# Nanobody variants against a DUF83 domain-containing protein

The target is a DUF83 domain-containing protein from Methanosarcinales.

Target sequence: MSIADLKLHANVSELLLYLKCPRQVYYTYREQTLMPNISSGYIEHMMLKELAMGYADVVKKAKPTKESILEELSAEFKRVKDELDFIYSTELKNVQFNVIETAQKNVFDLLDDIATNISDAIIKSNKDEVIQSIVHHRTEPVLHSERLKLTGIPSAIVQYNEKMVPLTIRTGKCPEKGVWGNDRLHIAALSMLVEENVGETVEFGFVEYAKEGKIRKVKVRPEDRRQVLKIRDRVDKIKDGYLPERKEGKICEHCNFTQFCTTKSTLASKFF

Starting nanobody (numbered sequentially, like the target): EVQLVESGGGLVQAGGSLRLSCVASGIISGFRPMAWYRQPPGNERDWVATIIGGSTLYADSVKGRFTVSRDNAKNTLYLQMNSLEPEDTATYYCWDRKNKIWGQGTLVTVSS

Predicted structure:
């Protein structure tokens, strides 16, 4: 697959950005990549992703008690902490140690709740059920479909009851029930890509809320699939030059593109 | 309801050692997250160490010099402080993260 093909196809992250703000898709595609601000929250995100990649091993090694799970999770935390500088050497190169220390403390403070929730999941089902939903068959595979005009990278493909399904790791708060709307769309788009790559229907996927150690199964519905295709088409138009309507809101107060997002004066771009 | 009372602070010369205690009223599980913080004069509280189950995490400034432990039978959290430096001068607090309860604090003064 050529570099030009990658730029012609919408990627799943652009679909999610569109749900946040269509104008940000327009400006992000046309601006050079900005380095992220390296905050303790960003480091927490990196640590939680790495920690969640170890949750299957924690469940495999531990007895089905909170105490044993916490012990194994603490060992996994130590591994993540010790390895983070090697994995993310570029991102952490100029970060002050007190920022890193704050992130380490904040993630360590979550381990007790994570262990409780993993233990509860095992009790409500069993170890094998929990393991199947999160053990990586393939980690971060690049999925591409010419038919769908989509590209995307799930956190993993897992094998659940002989079926290949997508898993995405989220590091934010888990909702009381189900999944957030953007996470539902994320799984739907990734499921459609997995179908194209494995040749079988994908009826569901998993969202793993790493911060809480909770795993949510998400059924992929026809309306979710229609929404993926609709948003893909809108993203394609934006990449081709269409300037979407400005959606004013509180997110505009902190948007990096405010100097370019001039609502009424930008109507002139429609003539070119 | 849990109440936390720190003790063992005092004046010590640089290079010396102290052991702080935090006694809890009520029942504390050995798996409850507990922490030590310190507040230098005129400054904000700084995190020192956390213990969760049998696992510990330390601020870099105290790593290798301080050891947190607990005795569940006595409902007591300990902070063993070795190789004390003037920069360690602070009021030391224990913190129960689950109940969000601070102790009253115990003053440690390290002289040069």
């Amino acid at each position: 697959m050529s570099i030009a093909d990658l730029k012609l196809h919408a990627n799943v992250s652009e679909l999610l950005l569109y749900l946040k703000c269509p104008r940000q898709v327009y400006y992000t595609y046309r601006e050079q990549t900005l380095m992220p601000n390296i905050s303790s929250g960003y480091i927490e995100h990196m640590m939680l992703k790495e920690l969640a990649m170890g949750y299957a091993d924690v469940v495999k090694k531990a007895k089905p008690t909170k105490e044993s799970i916490l012990e194994e999770l603490s060992a996994e935390f130590k591994r993540v902490k010790d390895e983070l500088d090697f994995i993310y050497s570029t991102e952490l190169k100029n970060v002050q140690f007190n920022v890193i220390e704050t992130a380490q403390k904040n993630v360590f403070d979550l381990l007790d709740d994570i262990a409780t929730n993993i233990s509860d999941a095992i009790i409500k089902s069993n170890k094998d059920e929990v393991i199947q939903s999160i053990v990586h068959h393939r980690t971060e595979p690049v999925l591409h479909s010419e038919r769908l005009k989509l590209t995307g990278i799930p956190s993993a493909i897992v094998q659940y009851n002989e079926k290949m399904v997508p898993l995405t790791i989220r590091t934010g708060k888990c909702p009381e029930k189900g999944v957030w709307g953007n996470d539902r769309l994320h799984i739907a788009a990734l499921s459609m890509l997995v179908e194209e790559n494995v040749g079988e229907t994908v009826e569901f996927g998993f969202v793993e809320y790493a911060k809480e150690g909770k795993i949510r199964k998400v059924k992929v519905r026809p309306e979710d699939r229609r929404q993926v295709l609709k948003i893909r088409d809108r993203v394609d138009k934006i990449k081709d030059g269409y300037l979407p309507e400005r959606k004013e809101g509180k997110i505009c107060e902190h948007c990096n593109f405010t100097q370019f997002c001039t609502t009424k004066s930008t109507l002139a771009s429609k003539f070119f | 309801e849990v109440q936390l009372v720190e003790s063992g602070g005092g004046l010590v010369q640089a290079g010396g050692s102290l052991r702080l205690s935090c006694v809890a009223s009520g029942i504390i599980s050995g798996f409850r997250p507990m922490a030590w913080y310190r507040q230098p004069p005129g400054n904000e509280r700084d995190w020192v160490a956390t213990i969760i189950g049998g696992s510990t995490l330390y601020a870099d400034s105290v790593k290798g010099r301080f050891t947190v432990s607990r005795d569940n039978a006595k409902n007591t959290l300990y902070l063993q402080m070795n190789s004390l430096e003037p920069e360690d001068t602070a009021t030391y607090y224990c913190w129960d993260r689950k109940n969000k309860i601070w102790g009253q604090g115990t003053l440690v003064t390290v002289s040069s």

All structures and binding outcomes here are computed, with no laboratory affinity measurement behind them.

1. How does G30R+F31L+S55I compare with the starting nanobody, the first parent sequence? In CDR1, G30 has no lasting target contact and F31 rests against the target's E67. In CDR2, S55 hydrogen-bonds to the target's S74 and touches F108. The variant is a much poorer predicted binder and is set aside. It has no reliably modelled position on the target, so its contacts cannot be read. Bulk at 30 or a branched side chain at 55 might disturb the loops, but no single mutation can be blamed.

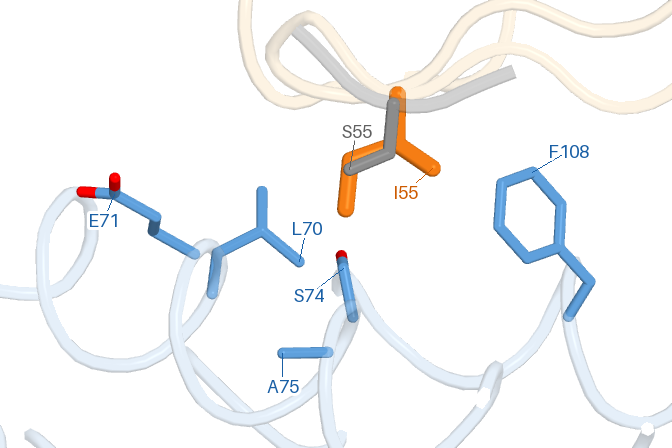
S55I is shown with the variant laid onto the parent's pose, the old side chain in gray, the new one in orange and target residues L70, E71, S74, A75 and F108 in blue. In every panel, a dashed line is a polar contact in that particular model; the text goes by what most predictions agree on, which may be fewer bonds.

2. What follows from T50G+R97I? T50 in CDR2 lies against the target's F108, and R97 in CDR3 against its D109. The predicted effect is positive, and this variant becomes the parent sequence. G50 only grazes F108, while I97 keeps the contact with D109. Elsewhere, the binder's S55 leaves F108, and its K63 is no longer near the target's like-charged K81. Extra room beside F108 or reduced repulsion may help, though the contacts offer no clear explanation and neither mutation is tested alone.

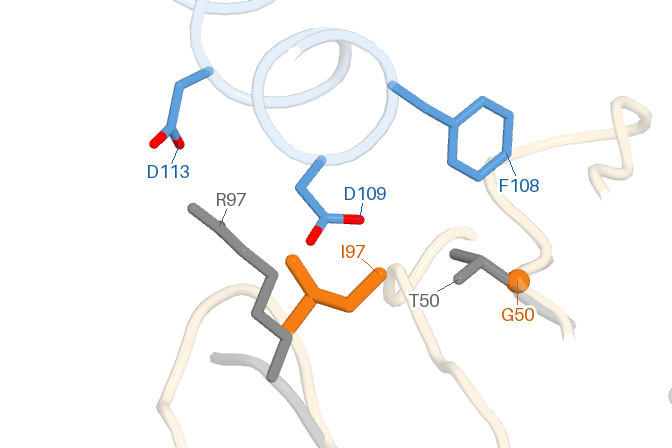
R97I and T50G are shown with target residues F108, D109 and D113.

3. How does G50L+G53I+I97L fare? The CDR2 glycines G50 and G53 lightly brush the target's F108 and L70, respectively, and I97 sits against its D109. This is a far poorer predicted binder, so the parent stays. No dependable binding arrangement emerges. Glycine takes little space and permits unusual backbone angles, so replacing both could crowd or strain CDR2, although I97L may also contribute.

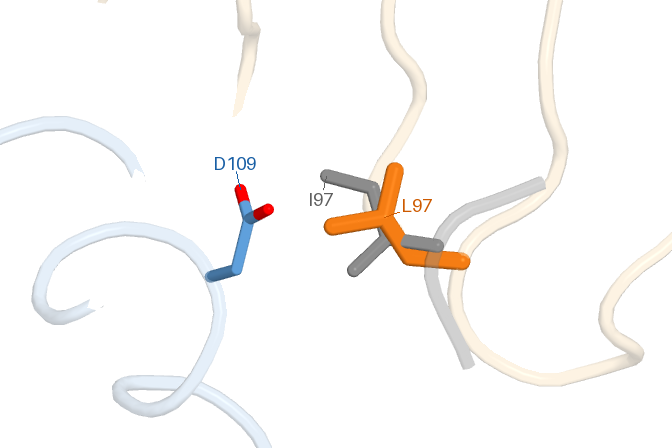
I97L is shown near the target's D109, with the variant laid onto the parent's pose.

4. Does F31S+T56D change the prediction? F31 contacts the target's E67, while T56 in CDR2 makes only glancing contact with its F108. The predicted effect is negative, and the mutations are dropped. S31 finds no persistent partner, D56 still just skims F108, and the binder's K98 gains a salt bridge to the target's D113. Adding a negative charge near a surface rich in acidic residues may be costly, but that cannot be separated from the loss of the ring at 31.

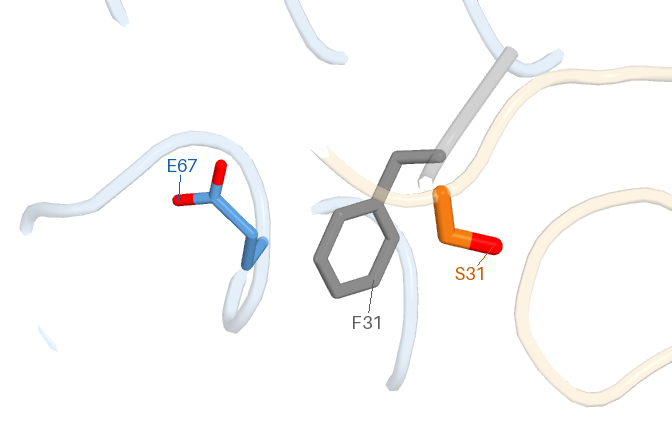
F31S is shown with the target's E67.

5. What does I52Y do on its own? I52 in CDR2 nestles against the target's L70, F108 and D109. The variant is a much poorer predicted binder and is not kept. Its placement on the target is too uncertain to assign contacts. This largely hydrophobic spot probably suits the compact, branched shape of isoleucine, which a long, rigid tyrosine cannot reproduce.

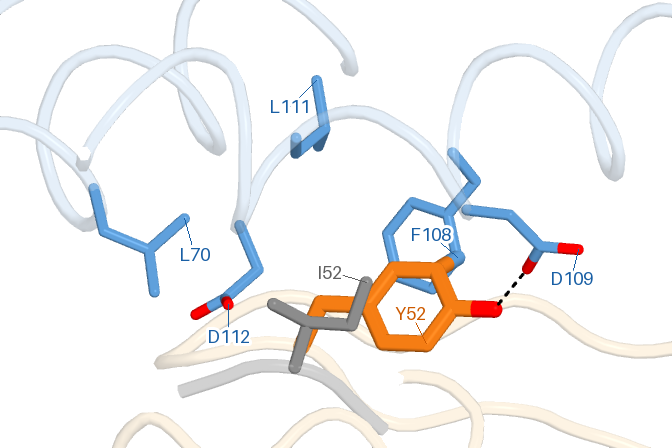
I52Y is shown with target residues L70, F108, D109, L111 and D112.

6. Where does I51G+L57F leave the design? Both positions are in CDR2, where I51 scarcely reaches the target's F108 and L57 lies against its F77, K81, Q104 and F108. The predicted effect is strongly negative, leaving the parent unchanged. The modelled complex has no trustworthy geometry. Position 51 usually points into a nanobody's core, so glycine might loosen the loop's support, while a stiff ring at 57 might fit badly between the target's phenylalanines. Either could account for the result.

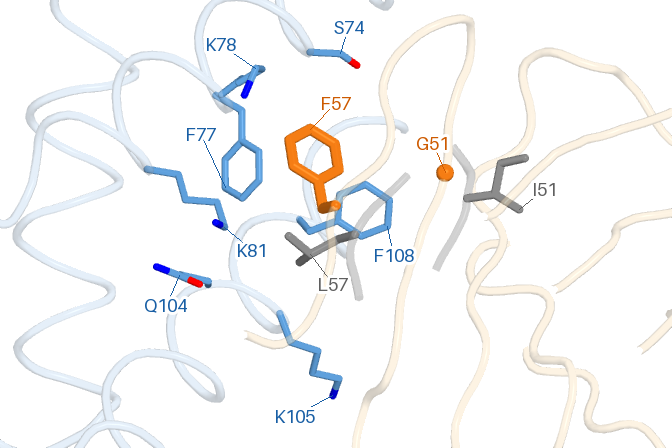
L57F and I51G are shown with target residues including F77, K81, Q104 and F108.

7. What is the outcome of I52F+G53W+I97K? I52 contacts the target's L70, F108 and D109, G53 grazes L70, and I97 rests on D109. A far poorer predicted binder results, and the parent is retained. No well-defined complex is obtained. Lysine could in principle pair with D109, but adjacent aromatic rings may overfill the space near L70. That reading agrees with I52Y, though the mutations are not separated here.

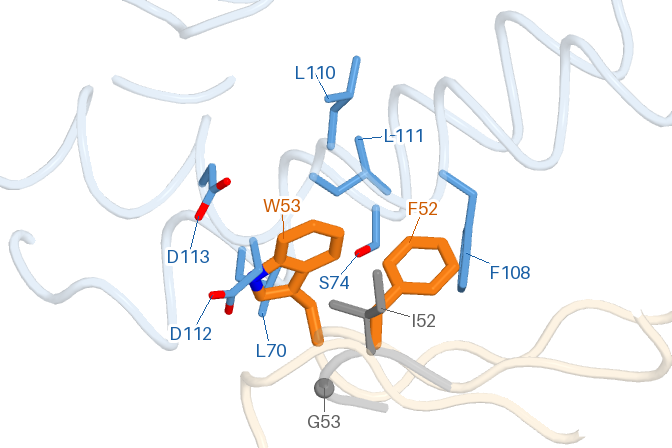
I52F and G53W are shown near target residues including L70, F108, L111 and D112, with the variant laid onto the parent's pose.

8. How does G53L+S55G+A59Y compare with the parent sequence? Along CDR2, G53 brushes the target's L70, S55 hydrogen-bonds to its S74, and A59 just reaches its E101. The predicted effect is sharply negative, so none of these mutations carries forward. The nanobody again lacks a credible modelled placement. Every variant that enlarges G53 has now fared badly, which suggests the loop needs glycine there, but each also carries other mutations.

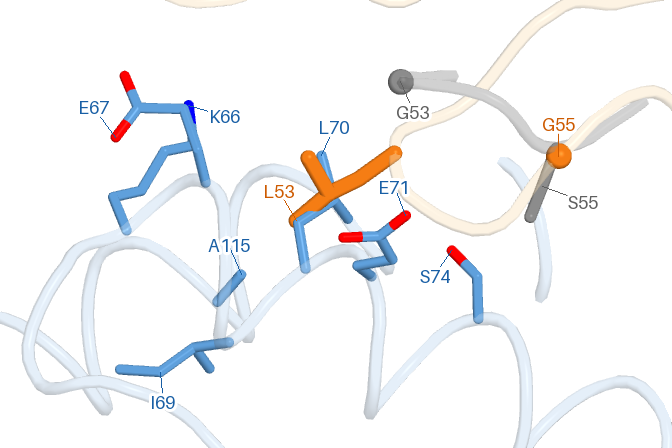
G53L and S55G are shown near target residues including E67, L70, E71 and S74, with the variant laid onto the parent's pose.

9. What happens with L57Q alone? L57 sits among the target's F77, K81, Q104 and F108. This variant is a much poorer predicted binder and is discarded. The prediction leaves its orientation on the target unresolved. Glutamine is close to leucine in size but ends in a polar amide, so the likely problem is losing a nonpolar surface against the target's aromatic rings.

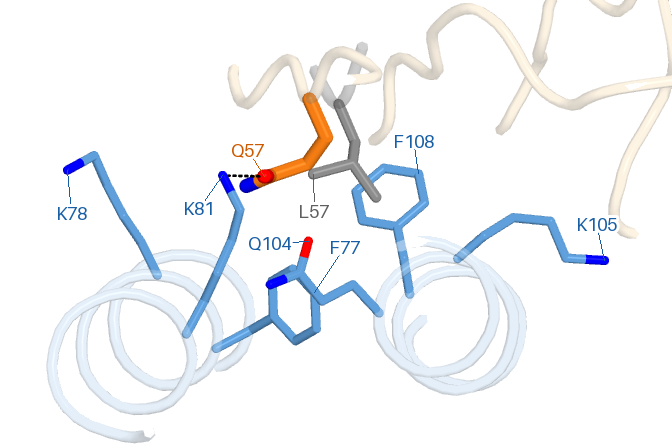
L57Q is shown with target residues including F77, K81, Q104 and F108.

10. What difference does Y58R make? Y58 in CDR2 has only a marginal contact with the target's E101. The predicted effect is roughly neutral, and the parent sequence remains in place. R58 forms no sustained contact with the target. The side chain probably points away from the interface, where a positive charge has little to gain.

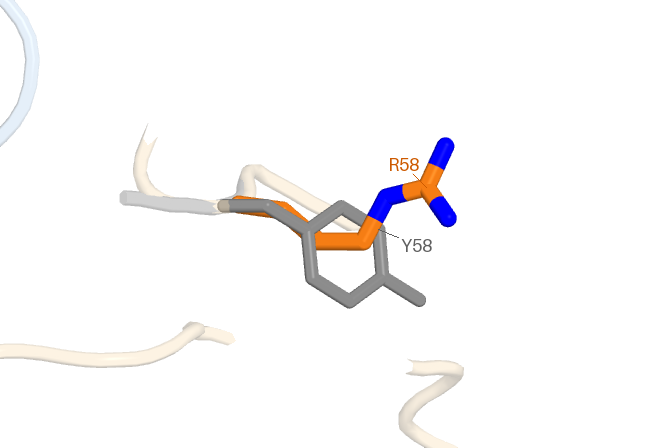
Y58R is shown with no target residue close enough to be drawn.

11. And what of A59K, at the next position? A59 likewise makes only slight contact with the target's E101. The variant is a better predicted binder and takes over as the parent sequence. K59 lies against E101 and forms a salt bridge with it. The binder's K98 also pairs with the target's D113, although its K63 moves back near the like-charged K81. Lysine probably helps because this position lets its long side chain bring a positive charge to the glutamate.

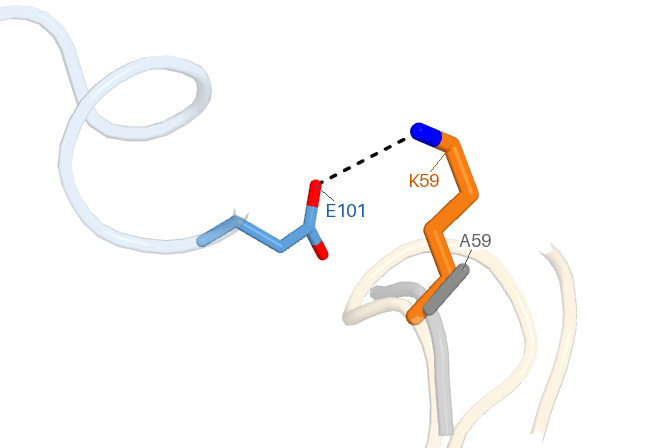
A59K is shown with the target's E101.

12. How does I51V+S55G affect this parent? I51 skims the target's F108, and S55 makes its hydrogen bond to the target's S74. Here the predicted effect is negative, and the parent stays. V51 still only skims F108, while G55 loses the hydrogen bond and merely brushes S74 and F108. Giving up that bond with nothing in its place is a plausible cause, though the smaller residue at 51 may share responsibility.

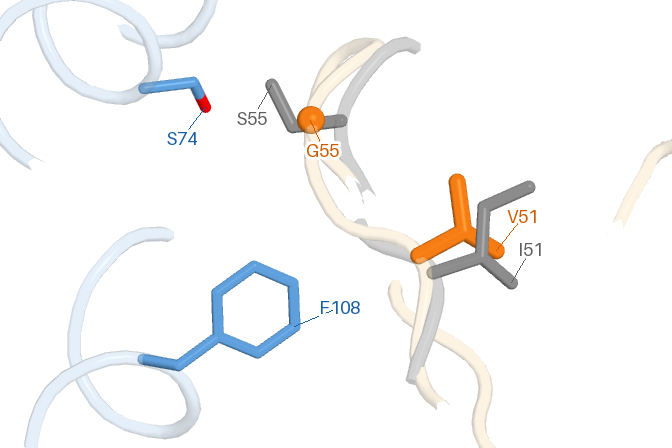
S55G and I51V are shown with target residues S74 and F108.

13. What does I52M bring? I52 is still seated against the target's L70, F108 and D109. It gives a far poorer predicted binder and is not adopted. M52 keeps L70 and F108 and reaches L111 and D112, but it leaves D109, and the binder's S55 loses its hydrogen bond to the target's S74. The longer side chain may nudge CDR2 out of position. Together with I52Y, this suggests that shape matters at 52 and that hydrophobicity alone is not enough.

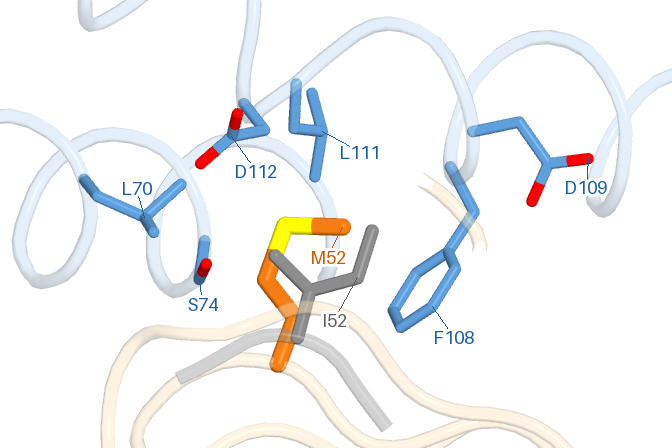
I52M is shown with target residues L70, S74, F108, D109, L111 and D112.

14. How does F31N+S55M+L57M turn out? F31 touches the target's E67, S55 hydrogen-bonds to its S74, and L57 in this parent contacts its K81, Q104, K105 and F108. The predicted effect is positive, and the variant becomes the parent sequence. N31 has no regular partner. M55 trades the hydrogen bond for packing against S74, F77 and F108, while M57 contacts F77, Q104 and F108. Flexible, nonpolar methionines plausibly mould around the target's rings, although no mutation is isolated. The ring at 31 and the hydrogen bond at 55 both appear dispensable in this combination.

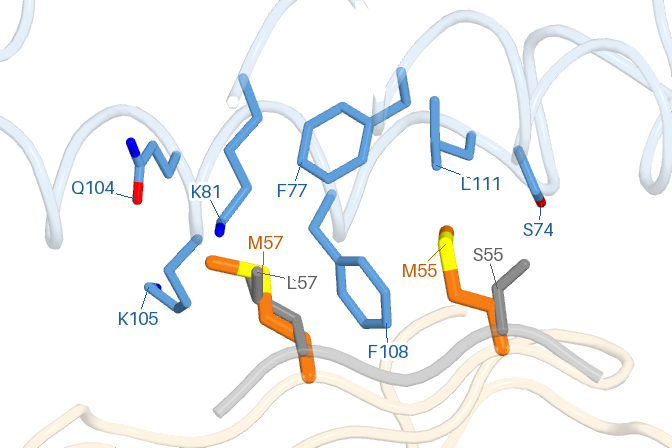
L57M and S55M are shown with target residues including S74, F77, Q104 and F108.

The best design overall is F31N+T50G+S55M+L57M+A59K+R97I, a far better predicted binder than the starting nanobody, with a confidently modelled interface.

Final sequence: EVQLVESGGGLVQAGGSLRLSCVASGIISGNRPMAWYRQPPGNERDWVAGIIGGMTMYKDSVKGRFTVSRDNAKNTLYLQMNSLEPEDTATYYCWDIKNKIWGQGTLVTVSS

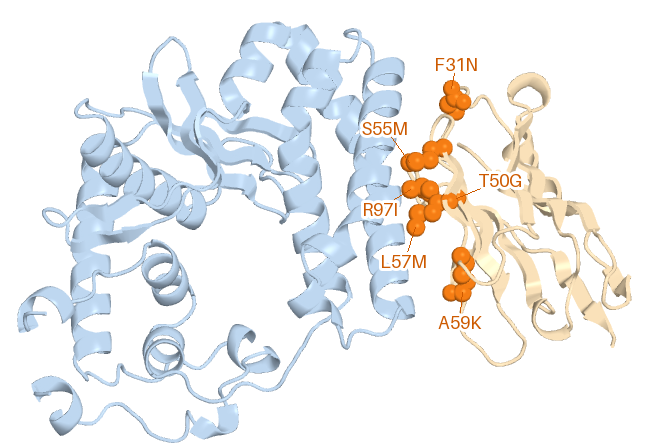
The final complex is shown with the target in pale blue, the binder in pale orange and the side chains that differ from the start as orange spheres.

For this target, the predictions favor nonpolar CDR2 side chains on the helical surface around its L70, F77 and F108. The binder's position 52 does best with isoleucine, and methionines at 55 and 57 suit the neighbouring patch. The best design also has glycine at 50 and 53, and I97 against the target's D109.

Around that centre, the predictions favor positive charges that reach acidic partners, with the binder's K59 pairing with the target's E101 and its K98 with D112 and D113. Positions never mutated complete the modelled interface. The binder's P33 meets the target's D112, its Y37 and W47 engage K105, and its D60 touches F97 and makes a backbone hydrogen bond to E101.

The clearest things to avoid in the binder are tyrosine or methionine at 52 and polar glutamine at 57. Bulk at 53, a ring at 57, an acid at 56, smaller residues at 51 and glycine at 55 also accompany poorer predicted binding, but only in combination with other mutations.